The target is an actinomycete protein with a PadR-type N-terminal domain, a fold found in bacterial transcription regulators. Its binding site combines a largely hydrophobic helical surface with neighboring loops, where backbone groups are exposed and arginines lie close by. The binder is a 71-residue miniprotein with three helices.

Target sequence: MSIRNGLLALLAERPMYGYQLRAEFESRTGSTWPLNIGQVYTTLRRLERDGLVEGDEDPGPQAPAGGEGRGIVYRLTAAGHAAARNWWTKPVSRRTAGRDELAIKLALAVTEARR

Starting binder: PSEDDEEDDEVVRIFVRIIRKLKKKGVDLEERLRRLKERVRENPGEFSPNLRRMARIFKRAMRIYDEEERQ

All structures and binding effects described here are computed, and none is measured.

## Variant 1: Lys23Val

With Lys23Val in the binder's first helix, predicted binding is unchanged. Neither lysine nor valine makes a steady contact with the target, which probably explains why the charge can go unmissed. The starting design is kept.

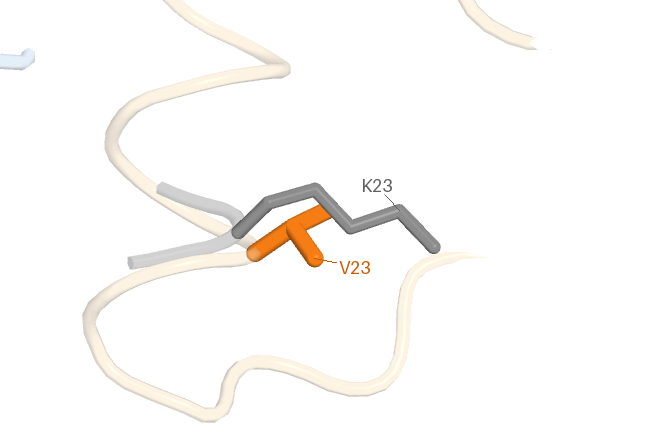
Lys23Val, with the old side chain in gray and the new one in orange; target residues, blue in these close-ups, are too distant to appear here. Dashes in these pictures mark polar contacts in a single prediction; the text goes by what most predictions agree on, which may be fewer bonds.

## Variant 2: Glu38Arg

Glu38Arg, a charge reversal in the second helix, leaves computed binding about the same. The glutamate has no lasting partner on the target, and the arginine only grazes target Arg115. The mutation is not adopted.

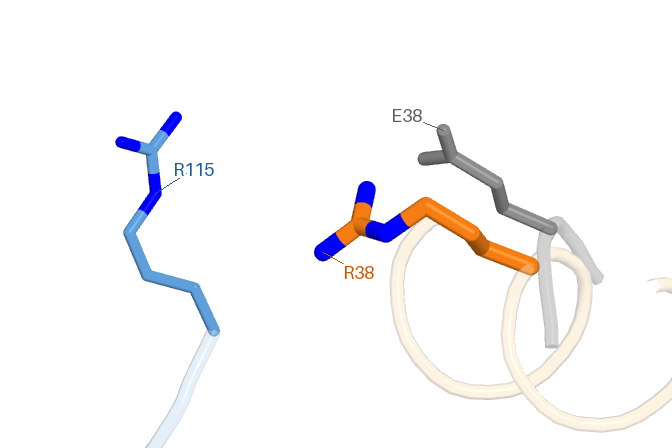
Glu38Arg and target Arg115.

## Variant 3: Val11Met

The Val11Met variant is predicted to bind much more weakly. Val11, in the first helix, sits against target Arg99, Leu102 and Ala103. Methionine keeps these partners and also reaches Arg94, but the packing around it shifts. Some new contacts form, while binder Ile14 loses target Trp33, and binder Phe15 and Ile18 lose target Ala107. The longer side chain seems to disturb the seating of the helix, so valine stays.

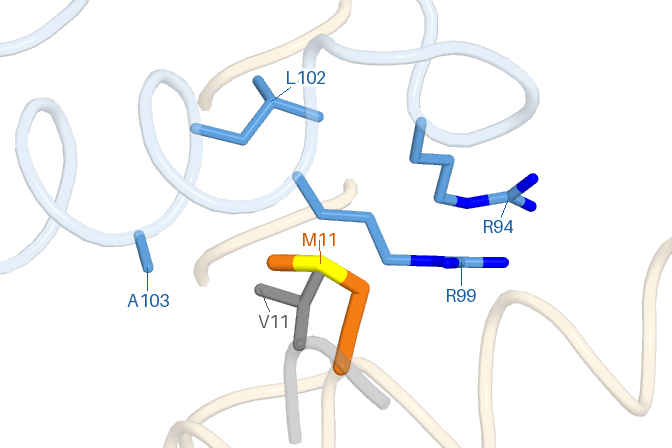
Val11Met among target Arg94, Arg99, Leu102 and Ala103.

## Variant 4: Asn50Phe

Asn50Phe is predicted to destabilize the complex. At the start of the third helix, Asn50 hydrogen-bonds to the backbone of target Lys90 and Val92. Phenylalanine rests against target Trp88 and Lys105 instead, and binder Pro49 loses contact with target Pro91. The ring cannot replace the amide's hydrogen bonds, and its packing apparently does not compensate. Asparagine is retained.

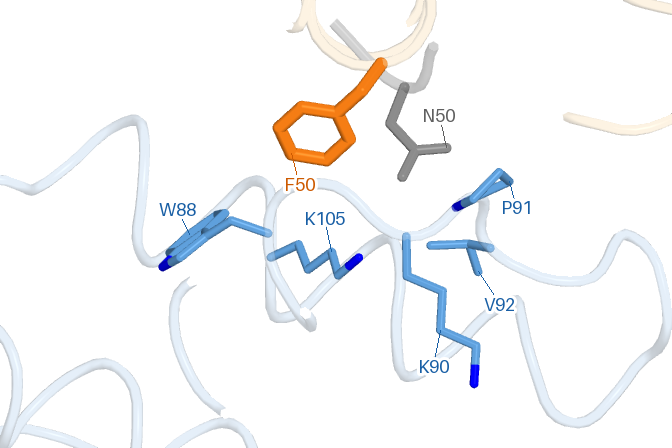
Asn50Phe with target Trp88, Lys90, Pro91, Val92 and Lys105.

## Variant 5: Arg32Phe

Computed binding goes down sharply with Arg32Phe. From the second helix, Arg32 lies against target Val110 and hydrogen-bonds to the backbone of Val110 and Glu112. Phenylalanine preserves only the packing. Arginine is well suited to donating hydrogen bonds to exposed carbonyls, and their loss is the likely cost. The starting design remains the best so far.

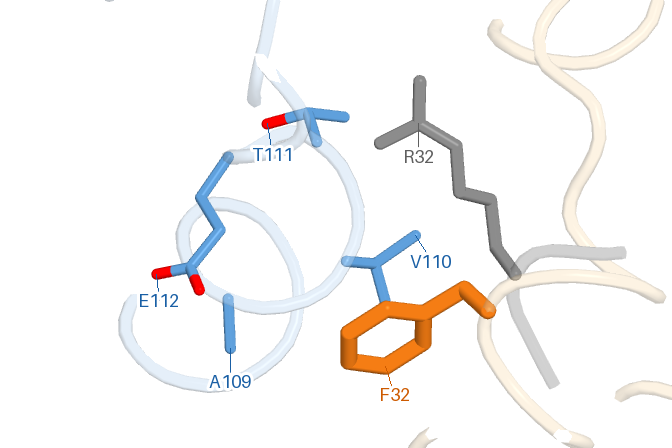
Arg32Phe beside target Ala109, Val110, Thr111 and Glu112.

## Variant 6: Glu7Ala

Glu7Ala, in the first helix, is predicted to bind more tightly. Glu7 leans on target Arg94 without forming a salt bridge, a role filled by binder Asp8. Alanine only brushes Arg94, and elsewhere binder Phe47 comes to rest on target Trp88. Alanine's preference for helices may help, but the contacts give no clear explanation. This becomes the best design so far, and the following variants carry Ala7.

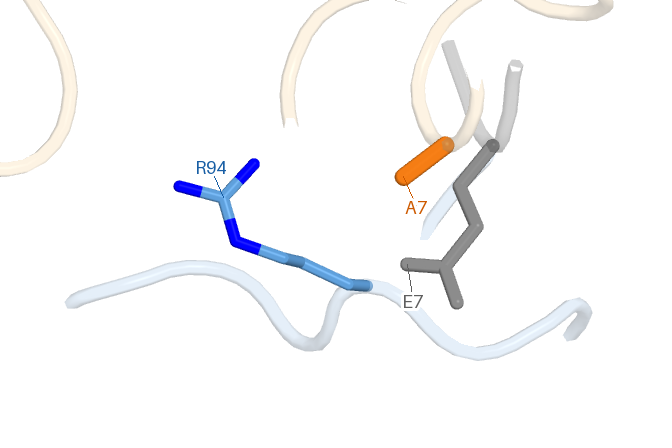
Glu7Ala next to target Arg94.

## Variant 7: Glu38Arg

On the Ala7 background, Glu38Arg leaves predicted binding essentially unchanged. Neither side chain engages the target steadily. Binder Lys21 loses a hydrogen bond to the backbone of target Gly30, at no evident cost. Glu38 stays.

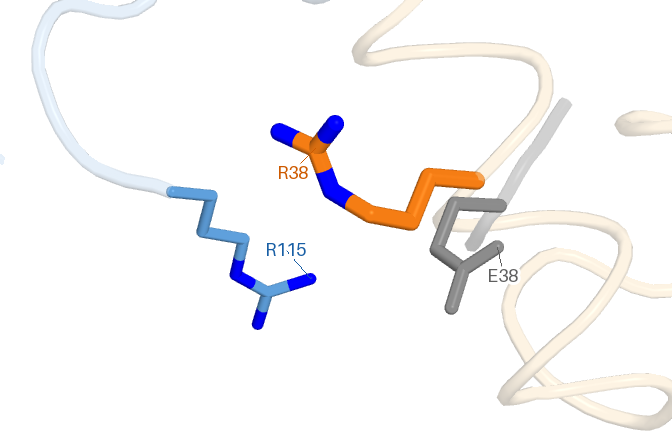
Glu38Arg in the Ala7 design, with target Arg115.

## Variant 8: Asn50His

Predicted binding is reduced by Asn50His. In the best design so far, Asn50 hydrogen-bonds to the backbone of target Trp88, Lys90 and Val92 and touches Lys105. Histidine keeps only the bond to Trp88, while binder Phe47 and Pro49 lose target Trp88 and Pro91, respectively. Together with the phenylalanine result, this suggests that a compact amide fits the loop better than a ring, even a polar one. Asn50 is kept.

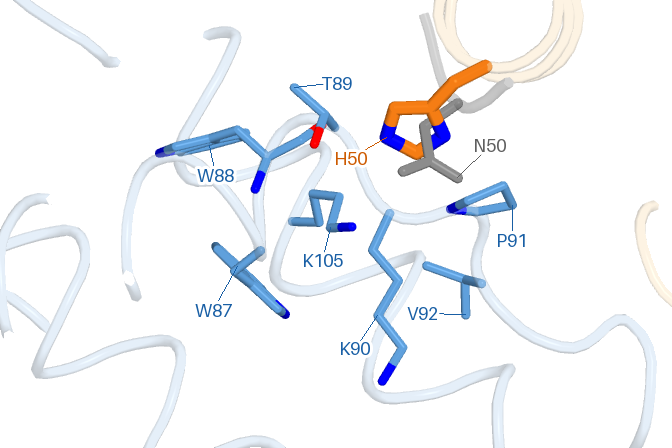
Asn50His along the target stretch from Trp87 to Val92, with Lys105.

## Variant 9: Lys25Arg

Lys25Arg is predicted to be harmless, though it brings no gain. Lys25, late in the first helix, hydrogen-bonds to both the backbone and side chain of target Ser27. Arginine keeps the backbone bond alone, which suggests that the bond to the hydroxyl adds little. The mutation is not carried forward.

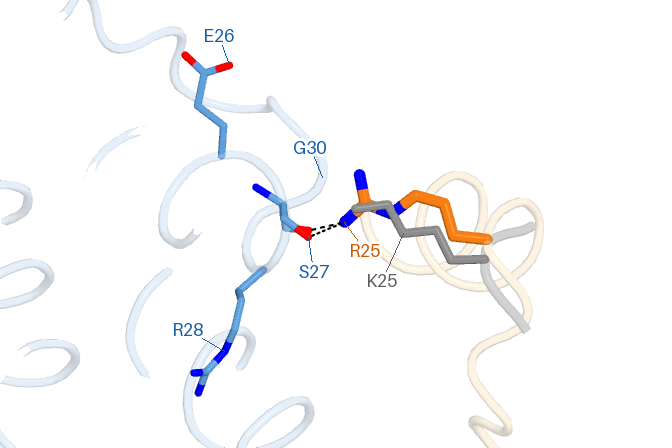
Lys25Arg near target Glu26, Ser27, Arg28 and Gly30.

## Variant 10: Met54Gln

Met54Gln is predicted to destabilize the complex severely. Met54 extends from the third helix onto target Leu102, Lys105 and Leu106, and glutamine holds on to Leu106 alone. The grip on the nearby loop also loosens, with binder Asn50 losing its hydrogen bond to target Val92 and binder Pro49 leaving Pro91. Glutamine is similar in length to methionine, so the likely problem is a polar amide on a hydrophobic surface. Methionine stays.

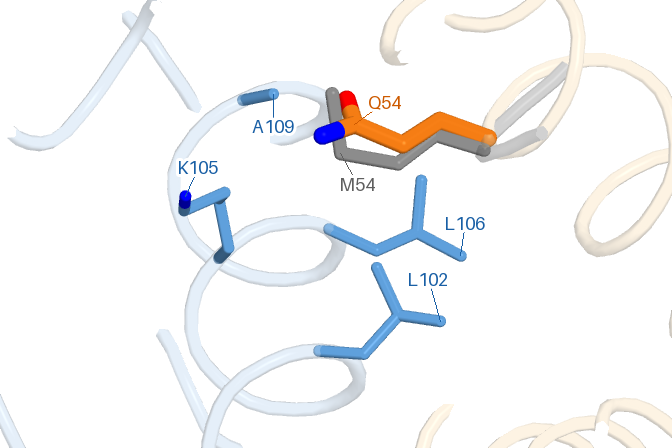
Met54Gln against target Leu102, Lys105, Leu106 and Ala109.

## Variant 11: Phe15Met

With Phe15Met, computed binding goes down. The ring of Phe15, in the first helix, covers target Leu106 and Ala107, whereas methionine reaches only Leu106. Binder Ile14 and Arg35 pick up contacts with target Ala103 and Arg115, respectively, but a flexible chain probably fills this space less well than a broad ring. Phe15 is retained.

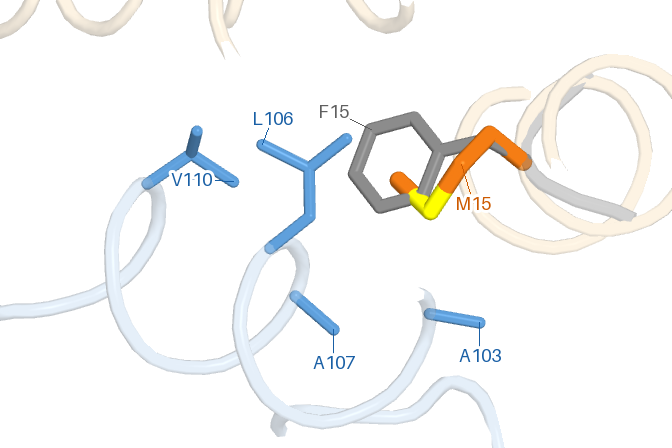
Phe15Met with target Ala103, Leu106, Ala107 and Val110.

## Variant 12: Arg32Phe

Introduced alongside Ala7, Arg32Phe is predicted to be very harmful. The ring now packs against target Ala109 as well as Val110, but the hydrogen bonds to the backbone of Val110 and Glu112 are again gone. On both backgrounds, nonpolar contact seems a poor substitute for them, and Arg32 stays.

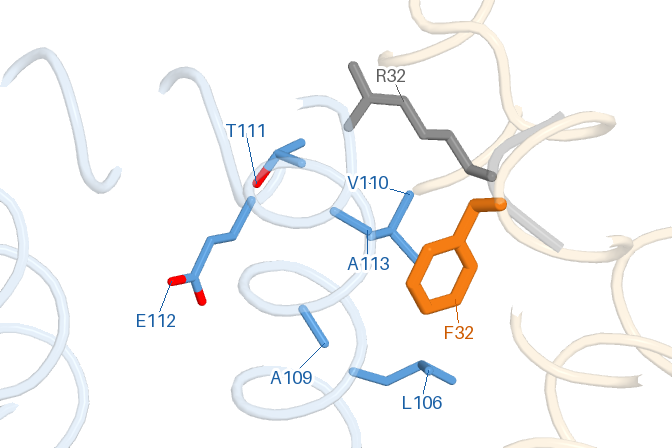
Arg32Phe in the Ala7 design, with target Leu106 and Ala109 through Ala113.

## Variant 13: Glu10Arg

The Glu10Arg variant is predicted to bind more weakly. Glu10, in the first helix, lies against target Arg99. Arginine keeps that contact but brings positive charges close together, so repulsion is the probable cause. The glutamate is kept.

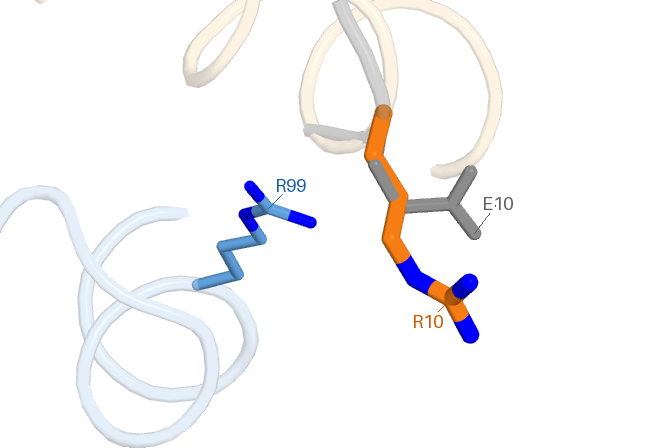
Glu10Arg beside target Arg99.

## Variant 14: Arg53Tyr

Arg53Tyr greatly reduces predicted binding. Arg53, in the third helix, hydrogen-bonds to the backbone of target Val92 and packs against Arg94 and Leu102. Tyrosine keeps this packing and removes the like-charge pairing with Arg94, and binder Glu3 and Glu10 gain salt bridges to target Arg95 and Arg99. However, the Val92 bond disappears, as does the contact between binder Ile57 and target Leu102. These losses appear to outweigh the better charge pairing, so Arg53 remains.

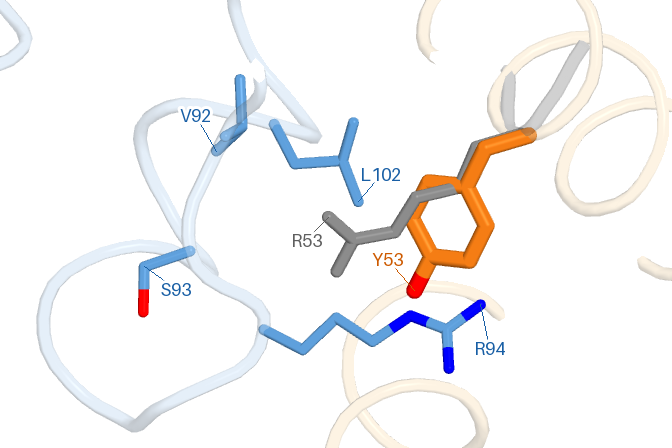
Arg53Tyr with target Val92, Ser93, Arg94 and Leu102.

## Variant 15: Lys21Ala

Computed binding holds about steady with Lys21Ala. Lys21, in the first helix, touches target Gly30 and hydrogen-bonds to its backbone. Alanine keeps the contact without the bond. Evidently not every backbone hydrogen bond is important, perhaps because a flexible lysine gives up mobility to form one. The mutation is not adopted.

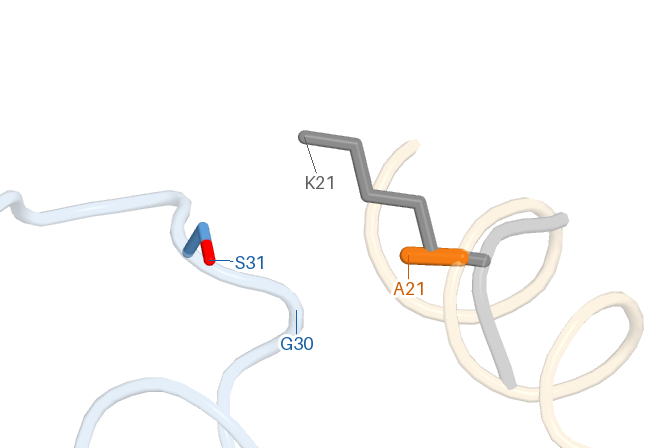
Lys21Ala near target Gly30 and Ser31.

## Variant 16: Leu29Met

Leu29Met, in the second helix, improves predicted binding. Leucine and methionine both make only glancing contact with target Val110, and binder Phe47 loses its contact with target Trp88. The contacts do not account for the gain, although a subtle change in the binder's own packing is possible. The mutation is kept.

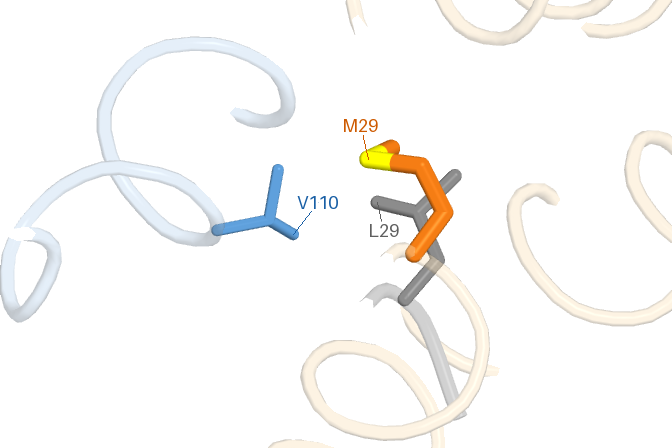
Leu29Met near target Val110.

## What the target wants

The best design overall combines Glu7Ala and Leu29Met. It is predicted to bind more tightly than the starting design, and its interface is modelled with confidence.

Final binder: PSEDDEADDEVVRIFVRIIRKLKKKGVDMEERLRRLKERVRENPGEFSPNLRRMARIFKRAMRIYDEEERQ

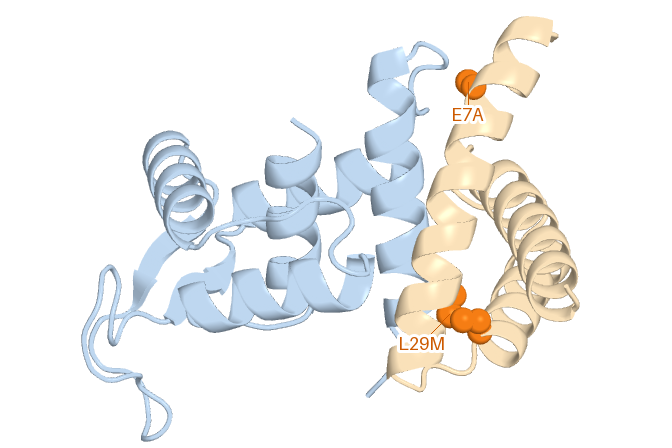
The final complex, with the target in pale blue, the binder in pale orange and the side chains of Ala7 and Met29 as orange spheres.

The predictions favor a closely fitted hydrophobic center over target Leu102, Ala103, Leu106 and Ala107. On the binder, that means compact valine at position 11, an aromatic ring at 15 and nonpolar methionine at 54. Binder Ile14, Ile18, Ile57 and Phe58 extend this surface, though none is tested by mutation.

Around that center, the predictions favor side chains that hydrogen-bond to the target's backbone: binder Arg32 to Val110, Asn50 to Lys90 and Val92, and Arg53 to Val92. Near target Arg99, glutamate is preferred to arginine at binder position 10. The changes to avoid are rings at 32, 50 or 53, extra length at 11, loss of the ring at 15, polarity at 54 and positive charge at 10.

Binder positions 21, 23, 25 and 38 tolerate the substitutions tried. The predicted gains come from alanine at 7 and methionine at 29, both at the margin of the interface, which suggests keeping the central contacts intact and exploring the positions around them.